Editing a minibinder against a bacterial UDP-N-acetylglucosamine kinase

The binder covers an exposed strand at the N-terminus of a bacterial UDP-N-acetylglucosamine kinase, along with parts of the neighboring loops. This surface mixes charged side chains, isoleucines and backbone groups available for hydrogen bonding. All structures here are computed, and each change in binding is a prediction rather than a measurement.

The target sequence is MDREIIRKVVIIINGHGGTGKDTLCGFAGKNYRTVNVSSAEPIKEIARRYGGWQGEKDEKSRKFLADLKQLFAAYNDLPLRYLVEEYRKFSESGAEILFVHIREGEEIDKFKRQVELPCVTLLVRRNRVRQQWGNASDDNVENYDYDYCYDNDKELSEAEEDFRHFLAGIMKGAYGV

The starting minibinder, 63 residues long, is MIRIRLYRDGRLVEDFDLAISPDGRRYRLFNRRTGRREGPFDADQLAARLHADREALLAALAA

Structure prediction before any mutation:
Amino acid sequence: MDREIIRKVVIIINGHGGTGKDTLCGFAGKNYRTVNVSSAEPIKEIARRYGGWQGEKDEKSRKFLADLKQLFAAYNDLPLRYLVEEYRKFSESGAEILFVHIREGEEIDKFKRQVELPCVTLLVRRNRVRQQWGNASDDNVENYDYDYCYDNDKELSEAEEDFRHFLAGIMKGAYGV
Amino acid sequence: MIRIRLYRDGRLVEDFDLAISPDGRRYRLFNRRTGRREGPFDADQLAARLHADREALLAALAA
Repeated sequence: MDREIIRKVVIIINGHGGTGKDTLCGFAGKNYRTVNVSSAEPIKEIARRYGGWQGEKDEKSRKFLADLKQLFAAYNDLPLRYLVEEYRKFSESGAEILFVHIREGEEIDKFKRQVELPCVTLLVRRNRVRQQWGNASDDNVENYDYDYCYDNDKELSEAEEDFRHFLAGIMKGAYGV
Repeated sequence: MIRIRLYRDGRLVEDFDLAISPDGRRYRLFNRRTGRREGPFDADQLAARLHADREALLAALAA
């Protein structure tokens, strides 16, 4: 008889576009009660509601959203305030994992200081994506000391079980067991 | 809230939510498979229900 003891964990997850980060979070949702939040969510809502952004993902739109996020972060820390509120909701809920999607290292550190529950940082990589990125993009996302790194290079048929084992290790390790 | 899953030969056999009393002496399980409450248990009874060594279980719950 084997036992699995599951307690709440906050996982700050990052990775370049195309690494399959969202797919991995979906796999986690099959085995745990999960919540996903992004520091970009309030920015996207403002851009959509008042800025005329219709969800486009072209270079112009990505730059616009990134710049808008920086302006709000500098003005009143809106991205952080949003994440802290979602963290408080999570802490009072029945969910077991909060996946927090943050791309900027400084913002990761600011959020970690607000979290009392066990909190780990996870970088998702994929070799094809890393080889495609320019220096600036690689420097930004991977220029941080993450607690864990997952190389998402297996075929989809194997990736789900592989990530399941990896994630179970994070859940156990977050509580020192 | 703590969740506890039991496996036999790799198969999920039990899936509980564990509640611990404020004084740490009473344990209740909500069985997610049956929808029923189990307990209240003392630590020995909980360990027996979970097929666990008492000290190892309590150490894991305190972590």

The binder's first strand pairs with the target's strand: binder Arg3, Arg5 and Tyr7 form backbone hydrogen bonds with target Ile6, Glu4 and Asp2, respectively. Its second strand reaches target Arg33, and its second helix lies near target Ile5 and Arg7. Each mutant is made from, and compared with, the template, meaning the best design so far. Edits always refer to binder positions.

The first mutant, L6M, leaves predicted binding about the same. Leu6, in the first strand, rests against target Arg3, whereas methionine reaches target Met1. One flexible hydrophobic side chain replaces a branched one and trades one contact for another, apparently at equal value. The template keeps leucine.

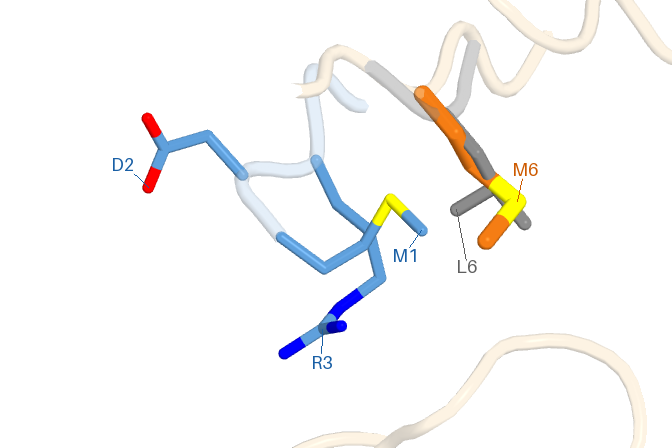
L6M beside target Met1, Asp2 and Arg3, with the old side chain in gray, the new one in orange and target residues in blue. These views use one predicted model apiece and draw its polar contacts as dashes; a bond that most other predictions lack is treated as absent in the text.

A60D, in the second helix, is predicted to strengthen binding. Ala60 offers only a backbone hydrogen bond to target Arg7. Aspartate keeps that bond, touches target Ile5 and forms a salt bridge with target Arg3, a charge pairing that plausibly accounts for the gain. Elsewhere, binder Leu57 meets target Arg3 and binder Arg32 pairs with target Glu96, while binder Leu50 and His51 give up backbone hydrogen bonds to target Arg3. This mutant becomes the template.

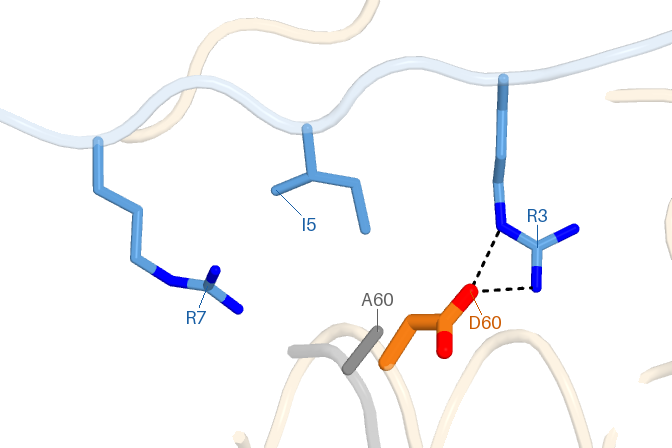
A60D with target Arg3, Ile5 and Arg7.

With R32L, the design ranks much higher. The arginine, in a binder loop, has a salt bridge with target Glu96, while leucine only grazes target Arg33. Binder Arg3 now lies against target Arg33 and loses a hydrogen bond to the backbone of target Asn31, and binder Ile4 picks up target Arg3. These contacts do not readily explain so large a gain, though removing a positive charge from a spot already crowded with arginines may help. Leu32 is carried forward.

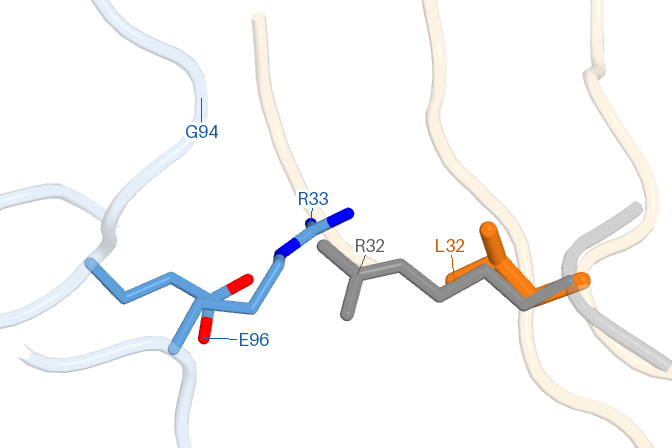
R32L with target Arg33, Gly94 and Glu96.

The calculation is roughly indifferent to R5V. Arg5, in the first strand, forms a salt bridge with target Glu4, lies along target Ile6 and hydrogen bonds to the backbone of target Asn31. Valine retains only the backbone pairing with target Glu4. Either those side-chain contacts are worth little, or valine's preference for strands offsets their loss. The template is unchanged.

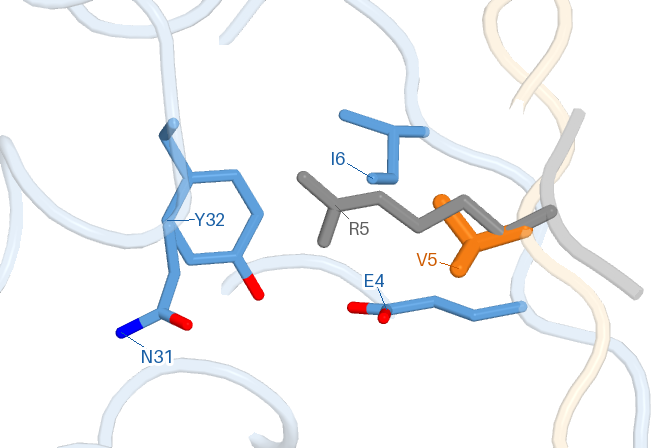
R5V with target Glu4, Ile6, Asn31 and Tyr32.

The mutant combining R5K and E55D is a better predicted binder. Lysine preserves the strand pairing and the contacts with target Ile6 and Asn31, but not the salt bridge with target Glu4. Position 55, in the second helix, has no lasting contact with the target as either acid. Binder Ile2 and Leu61 regain contacts with target Arg7 and Ile5, respectively, while a few others along the first strand lapse. The gain cannot be assigned to either edit alone, and both enter the template.

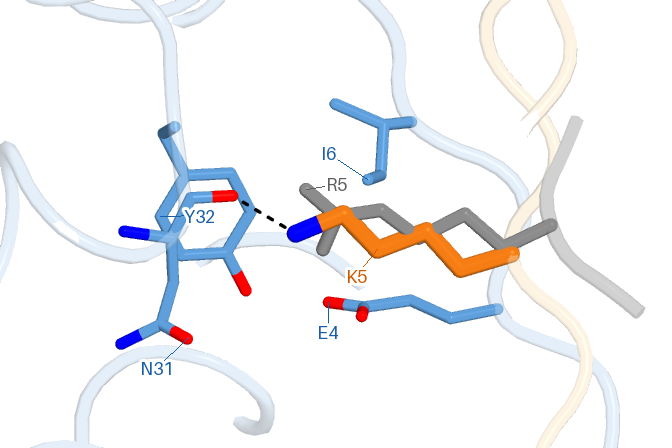
R5K with target Glu4, Ile6, Asn31 and Tyr32.

A62S makes little difference to predicted binding. At the end of the second helix, alanine and serine alike only brush target Arg7, so the added hydroxyl seems to find no partner. Alanine stays.

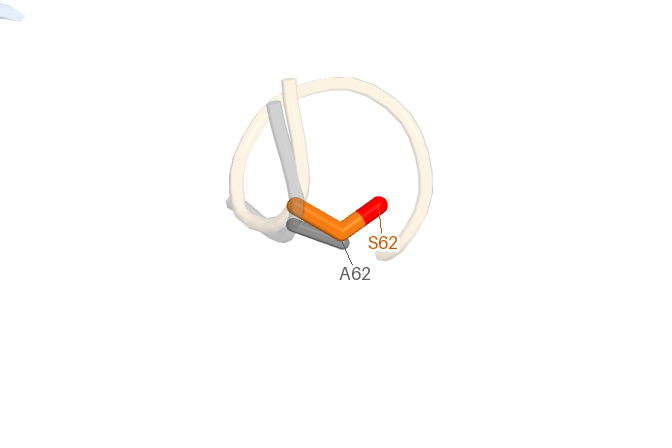
A62S, with no target residue near enough to be drawn.

Together, R3Y and A56D are predicted to weaken binding. Tyrosine keeps the backbone pairing with target Ile6 and spreads over target Arg7, Lys8 and Arg33, but it cannot reproduce binder Arg3's salt bridge with target Glu96. Binder Lys5 pairs with that glutamate instead and leaves target Ile6. In the second helix, Asp56 lacks the backbone hydrogen bond that Ala56 makes to target Arg3, and binder Asp60 loses touch with target Ile5. Either edit could be responsible, and neither is kept.

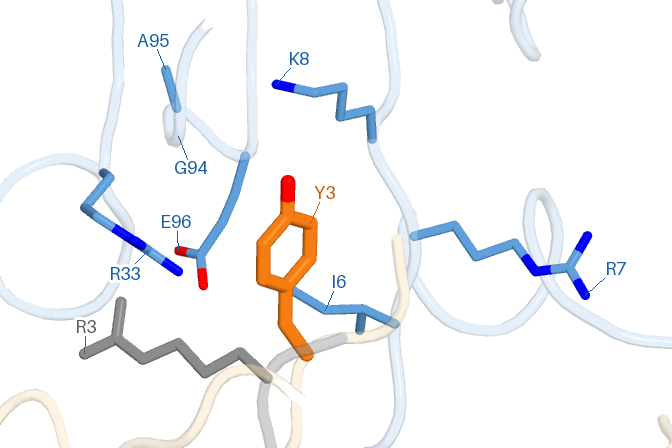
R3Y with target Ile6, Arg7, Lys8, Arg33, Gly94, Ala95 and Glu96.

I2F ranks lower than the template. Ile2, near the start of the first strand, leans on target Arg7, and phenylalanine touches both that residue and target Ile5. The added contact does not explain the decline, although a rigid ring may fit this corner less comfortably than isoleucine.

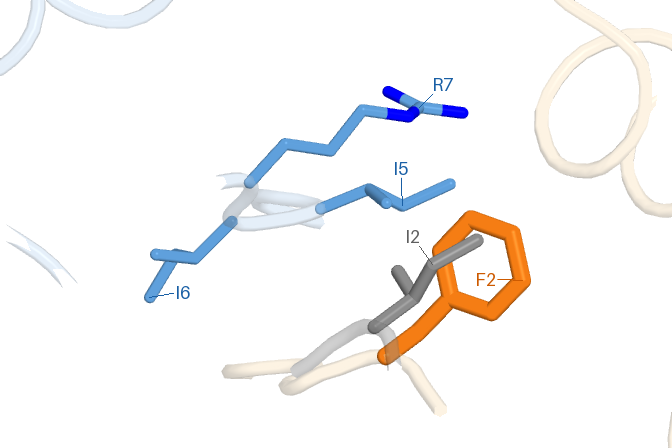
I2F with target Ile5, Ile6 and Arg7.

D17E is predicted to diminish binding sharply. Asp17, in the second strand, forms a salt bridge with target Arg33 while sitting near the like charge of target Glu96. Glutamate keeps the bridge and avoids that close approach, so the contacts give no reason for the drop. Perhaps the shorter, less flexible acid holds the pairing in a better geometry.

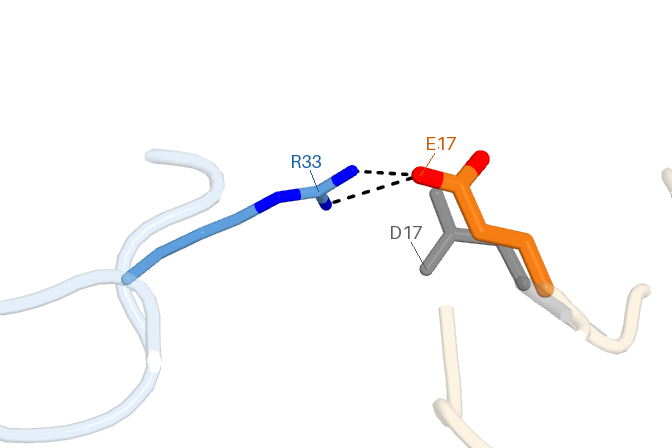
D17E with target Arg33.

The calculation strongly disfavors L57F. Leu57, in the second helix, sits against target Arg3, which phenylalanine scarcely reaches. The binder shifts on the target: its Asp60 and Leu61 both leave target Ile5, and Asp60 also loses its backbone hydrogen bond to target Arg7. The ring is probably too bulky to let the helix settle in place.

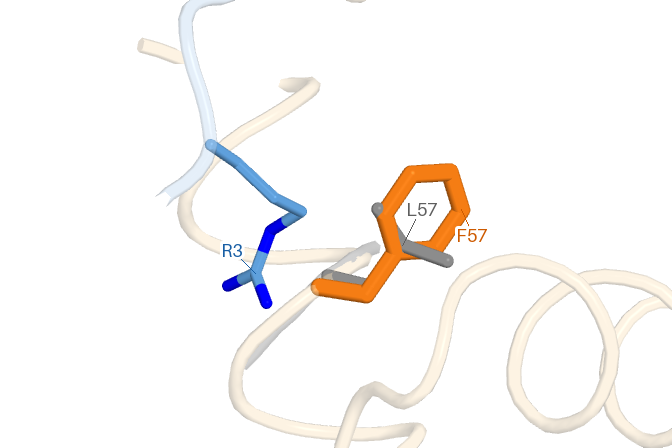
L57F with target Arg3, the old binder overlaid on the new pose.

A62V ranks about level with the template. Valine, like alanine and serine, makes only glancing contact with target Arg7, which suggests that this position lies outside the working interface. The edit is not adopted.

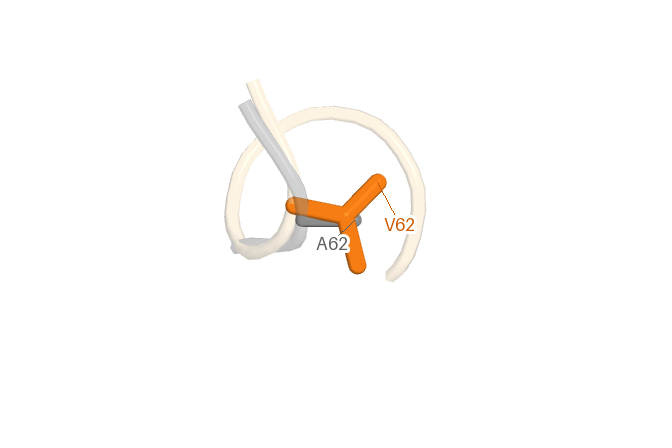
A62V, with no target residue within drawing range.

L61D gives a much poorer predicted binder. In the template, Leu61 of the second helix covers target Ile5 and makes a backbone hydrogen bond to target Arg7. The mutant cannot be placed reliably on the target, so its contacts are unknown. A likely cause is the cost of putting a charged group, which needs water or polar partners, against an isoleucine.

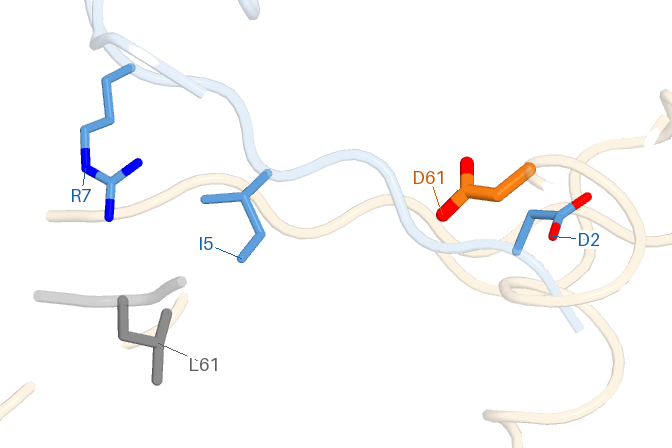
L61D overlaid on the template's pose, with target Asp2, Ile5 and Arg7.

Y7E is predicted to weaken binding greatly. Tyr7 closes the strand pairing at target Asp2 and also hydrogen bonds to target Glu4. With glutamate, the model finds no dependable binding arrangement. The edit removes an aromatic side chain and brings an acid toward two target acids, and either change could be harmful.

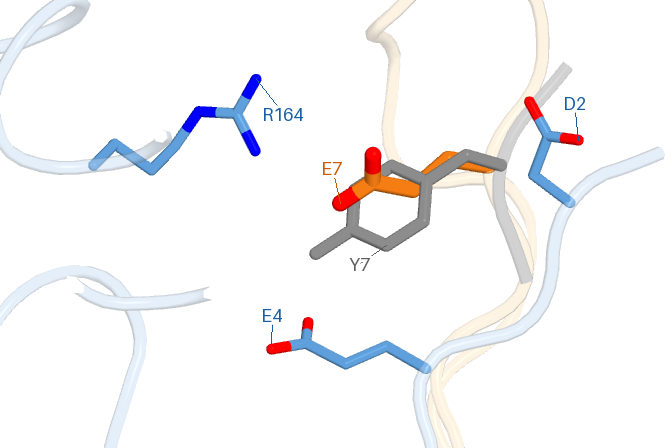
Y7E overlaid on the template's pose, with target Asp2, Glu4 and Arg164.

The mutant carrying R3Q and L32F ranks far lower. Gln3 keeps the strand pairing and hydrogen bonds to the backbone of target Gly94, but has no charge to offer target Glu96. Phe32 presses on target Arg33, which leucine only skims. New salt bridges join binder Lys5 to target Glu96 and binder Asp15 to target Arg33, yet binder Ile2 and Asp60 both lose their contacts with target Arg7. The two edits cannot be separated, and extra contacts evidently do not guarantee a better prediction.

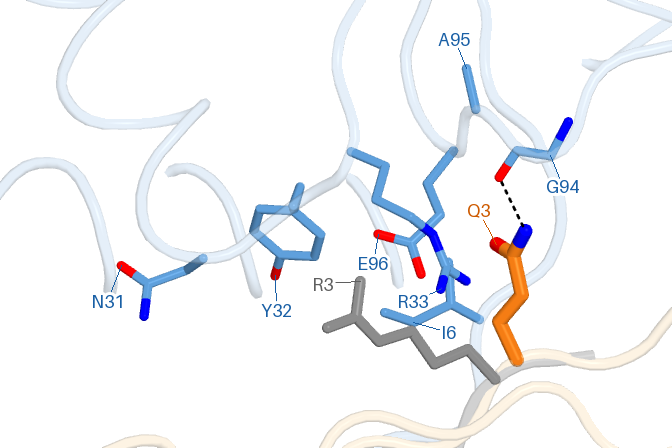
R3Q with target Ile6, Asn31, Tyr32, Arg33, Gly94, Ala95 and Glu96.

D17R is heavily disfavored by the calculation. It replaces the acidic partner of target Arg33 with another arginine, and the binder's placement becomes uncertain. Repulsion is a reasonable inference, but since glutamate also fares badly here, side-chain length may matter as well as charge.

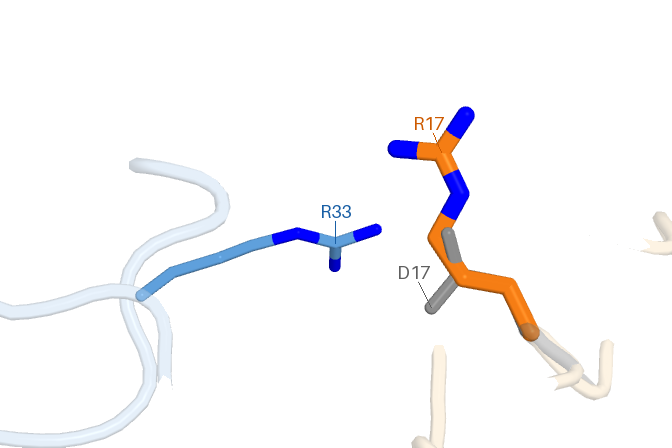
D17R overlaid on the template's pose, with target Arg33.

Combining R3Q with Y7R is predicted to diminish binding severely. The edits remove the charge that pairs with target Glu96 and the tyrosine that bonds to target Glu4, altering both ends of the paired strand. No trustworthy complex emerges. Arginine might seem a good match for target Asp2 and Glu4, but with glutamine also present, its own effect cannot be read.

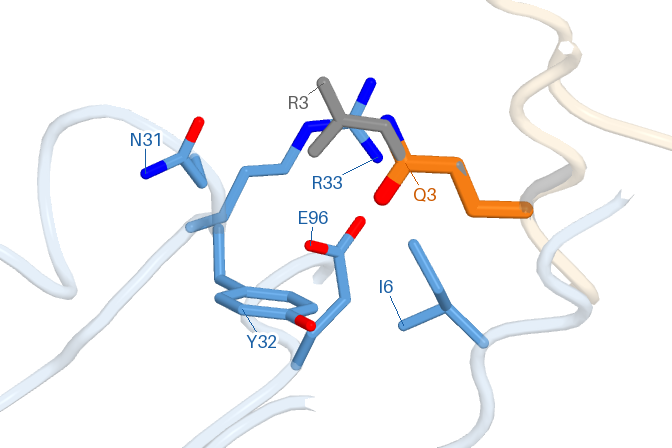
R3Q overlaid on the template's pose, with target Ile6, Asn31, Tyr32, Arg33 and Glu96.

Y7D is also a far poorer predicted binder. As with glutamate, the model cannot settle on a position for it. Aspartate gives up tyrosine's ring and reach, faces the acidic target Asp2 and Glu4, and is generally a poor strand former, all of which could contribute.

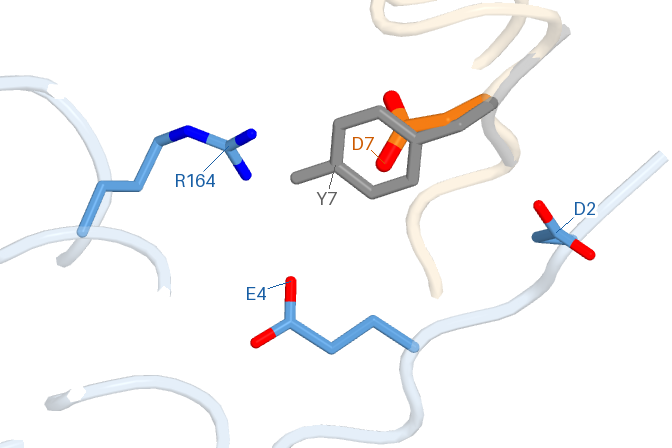
Y7D overlaid on the template's pose, with target Asp2, Glu4 and Arg164.

With A52E, the design ranks much lower. Ala52, in the loop before the second helix, hardly touches target Arg3. Glutamate lies against that arginine and forms a salt bridge with it, but binder Leu57 loses its contact there. Target Arg3 already pairs with binder Asp60, so a second acid may add little while disturbing the fit of the helix.

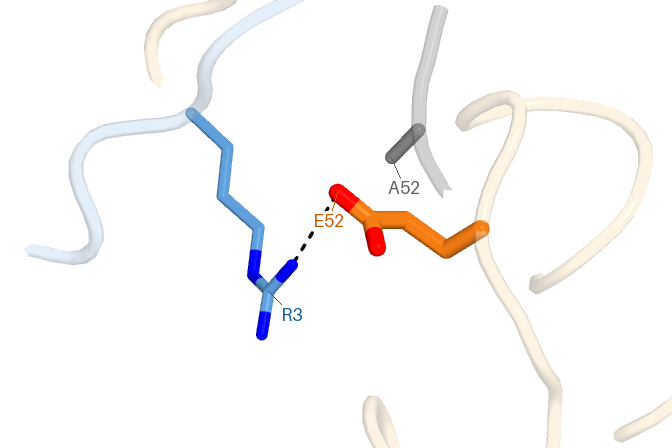
A52E with target Arg3.

L57E is predicted to weaken binding by a wide margin. It exchanges the leucine resting on target Arg3 for an acid, and the modelled complex becomes unreliable despite the opposite charges. Taken with phenylalanine, this suggests that the position needs both leucine's nonpolar character and its moderate size.

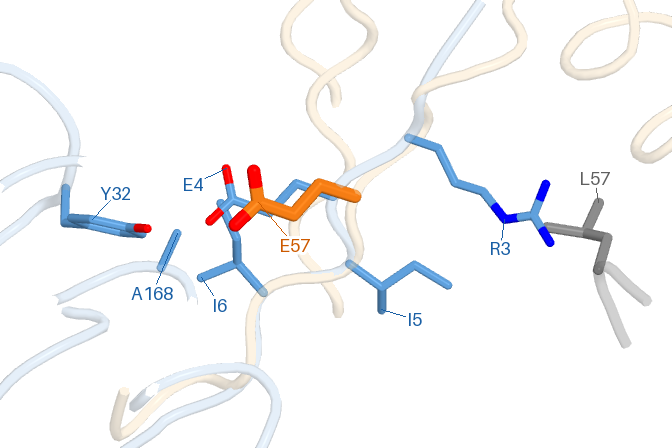
L57E overlaid on the template's pose, with target Arg3, Glu4, Ile5, Ile6, Tyr32 and Ala168.

The best design overall carries R5K, R32L, E55D and A60D. It ranks far above the starting minibinder, and its interface is predicted with confidence.

Its sequence is MIRIKLYRDGRLVEDFDLAISPDGRRYRLFNLRTGRREGPFDADQLAARLHADRDALLADLAA

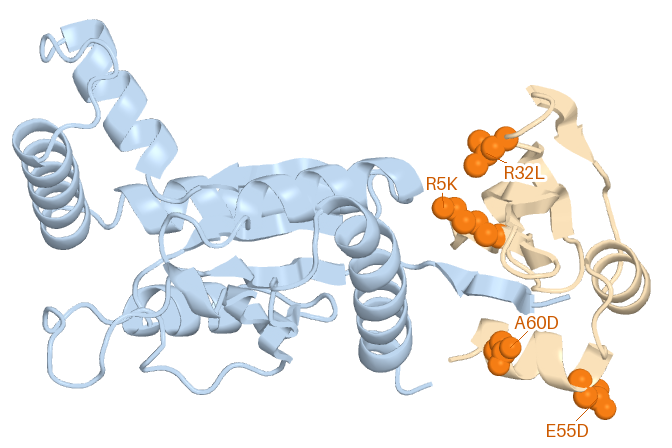
The final complex, with the target in pale blue, the binder in pale orange and side chains that differ from the start as orange spheres.

For this target, the predictions favor a binder strand paired along target Asp2, Glu4 and Ile6, with a helix covering target Arg3 and Ile5. The strand does best with isoleucine at position 2 and tyrosine at 7. Arg3, facing target Glu96, and Lys5 belong to the best design, though the evidence for each comes only from paired edits. The predictions favor aspartate at binder position 17 for target Arg33, aspartate at 60 for target Arg3, and leucine over arginine at 32. Leucines at 57 and 61 appear to seat the helix, while positions 6 and 62 tolerate the modest changes tried.

The calculation disfavors acids at binder positions 7, 52, 57 and 61, aromatic rings at 2 and 57, and longer side chains of either charge at 17. A new salt bridge appears worthwhile only when it leaves the strand pairing and the nonpolar contacts of the helix intact.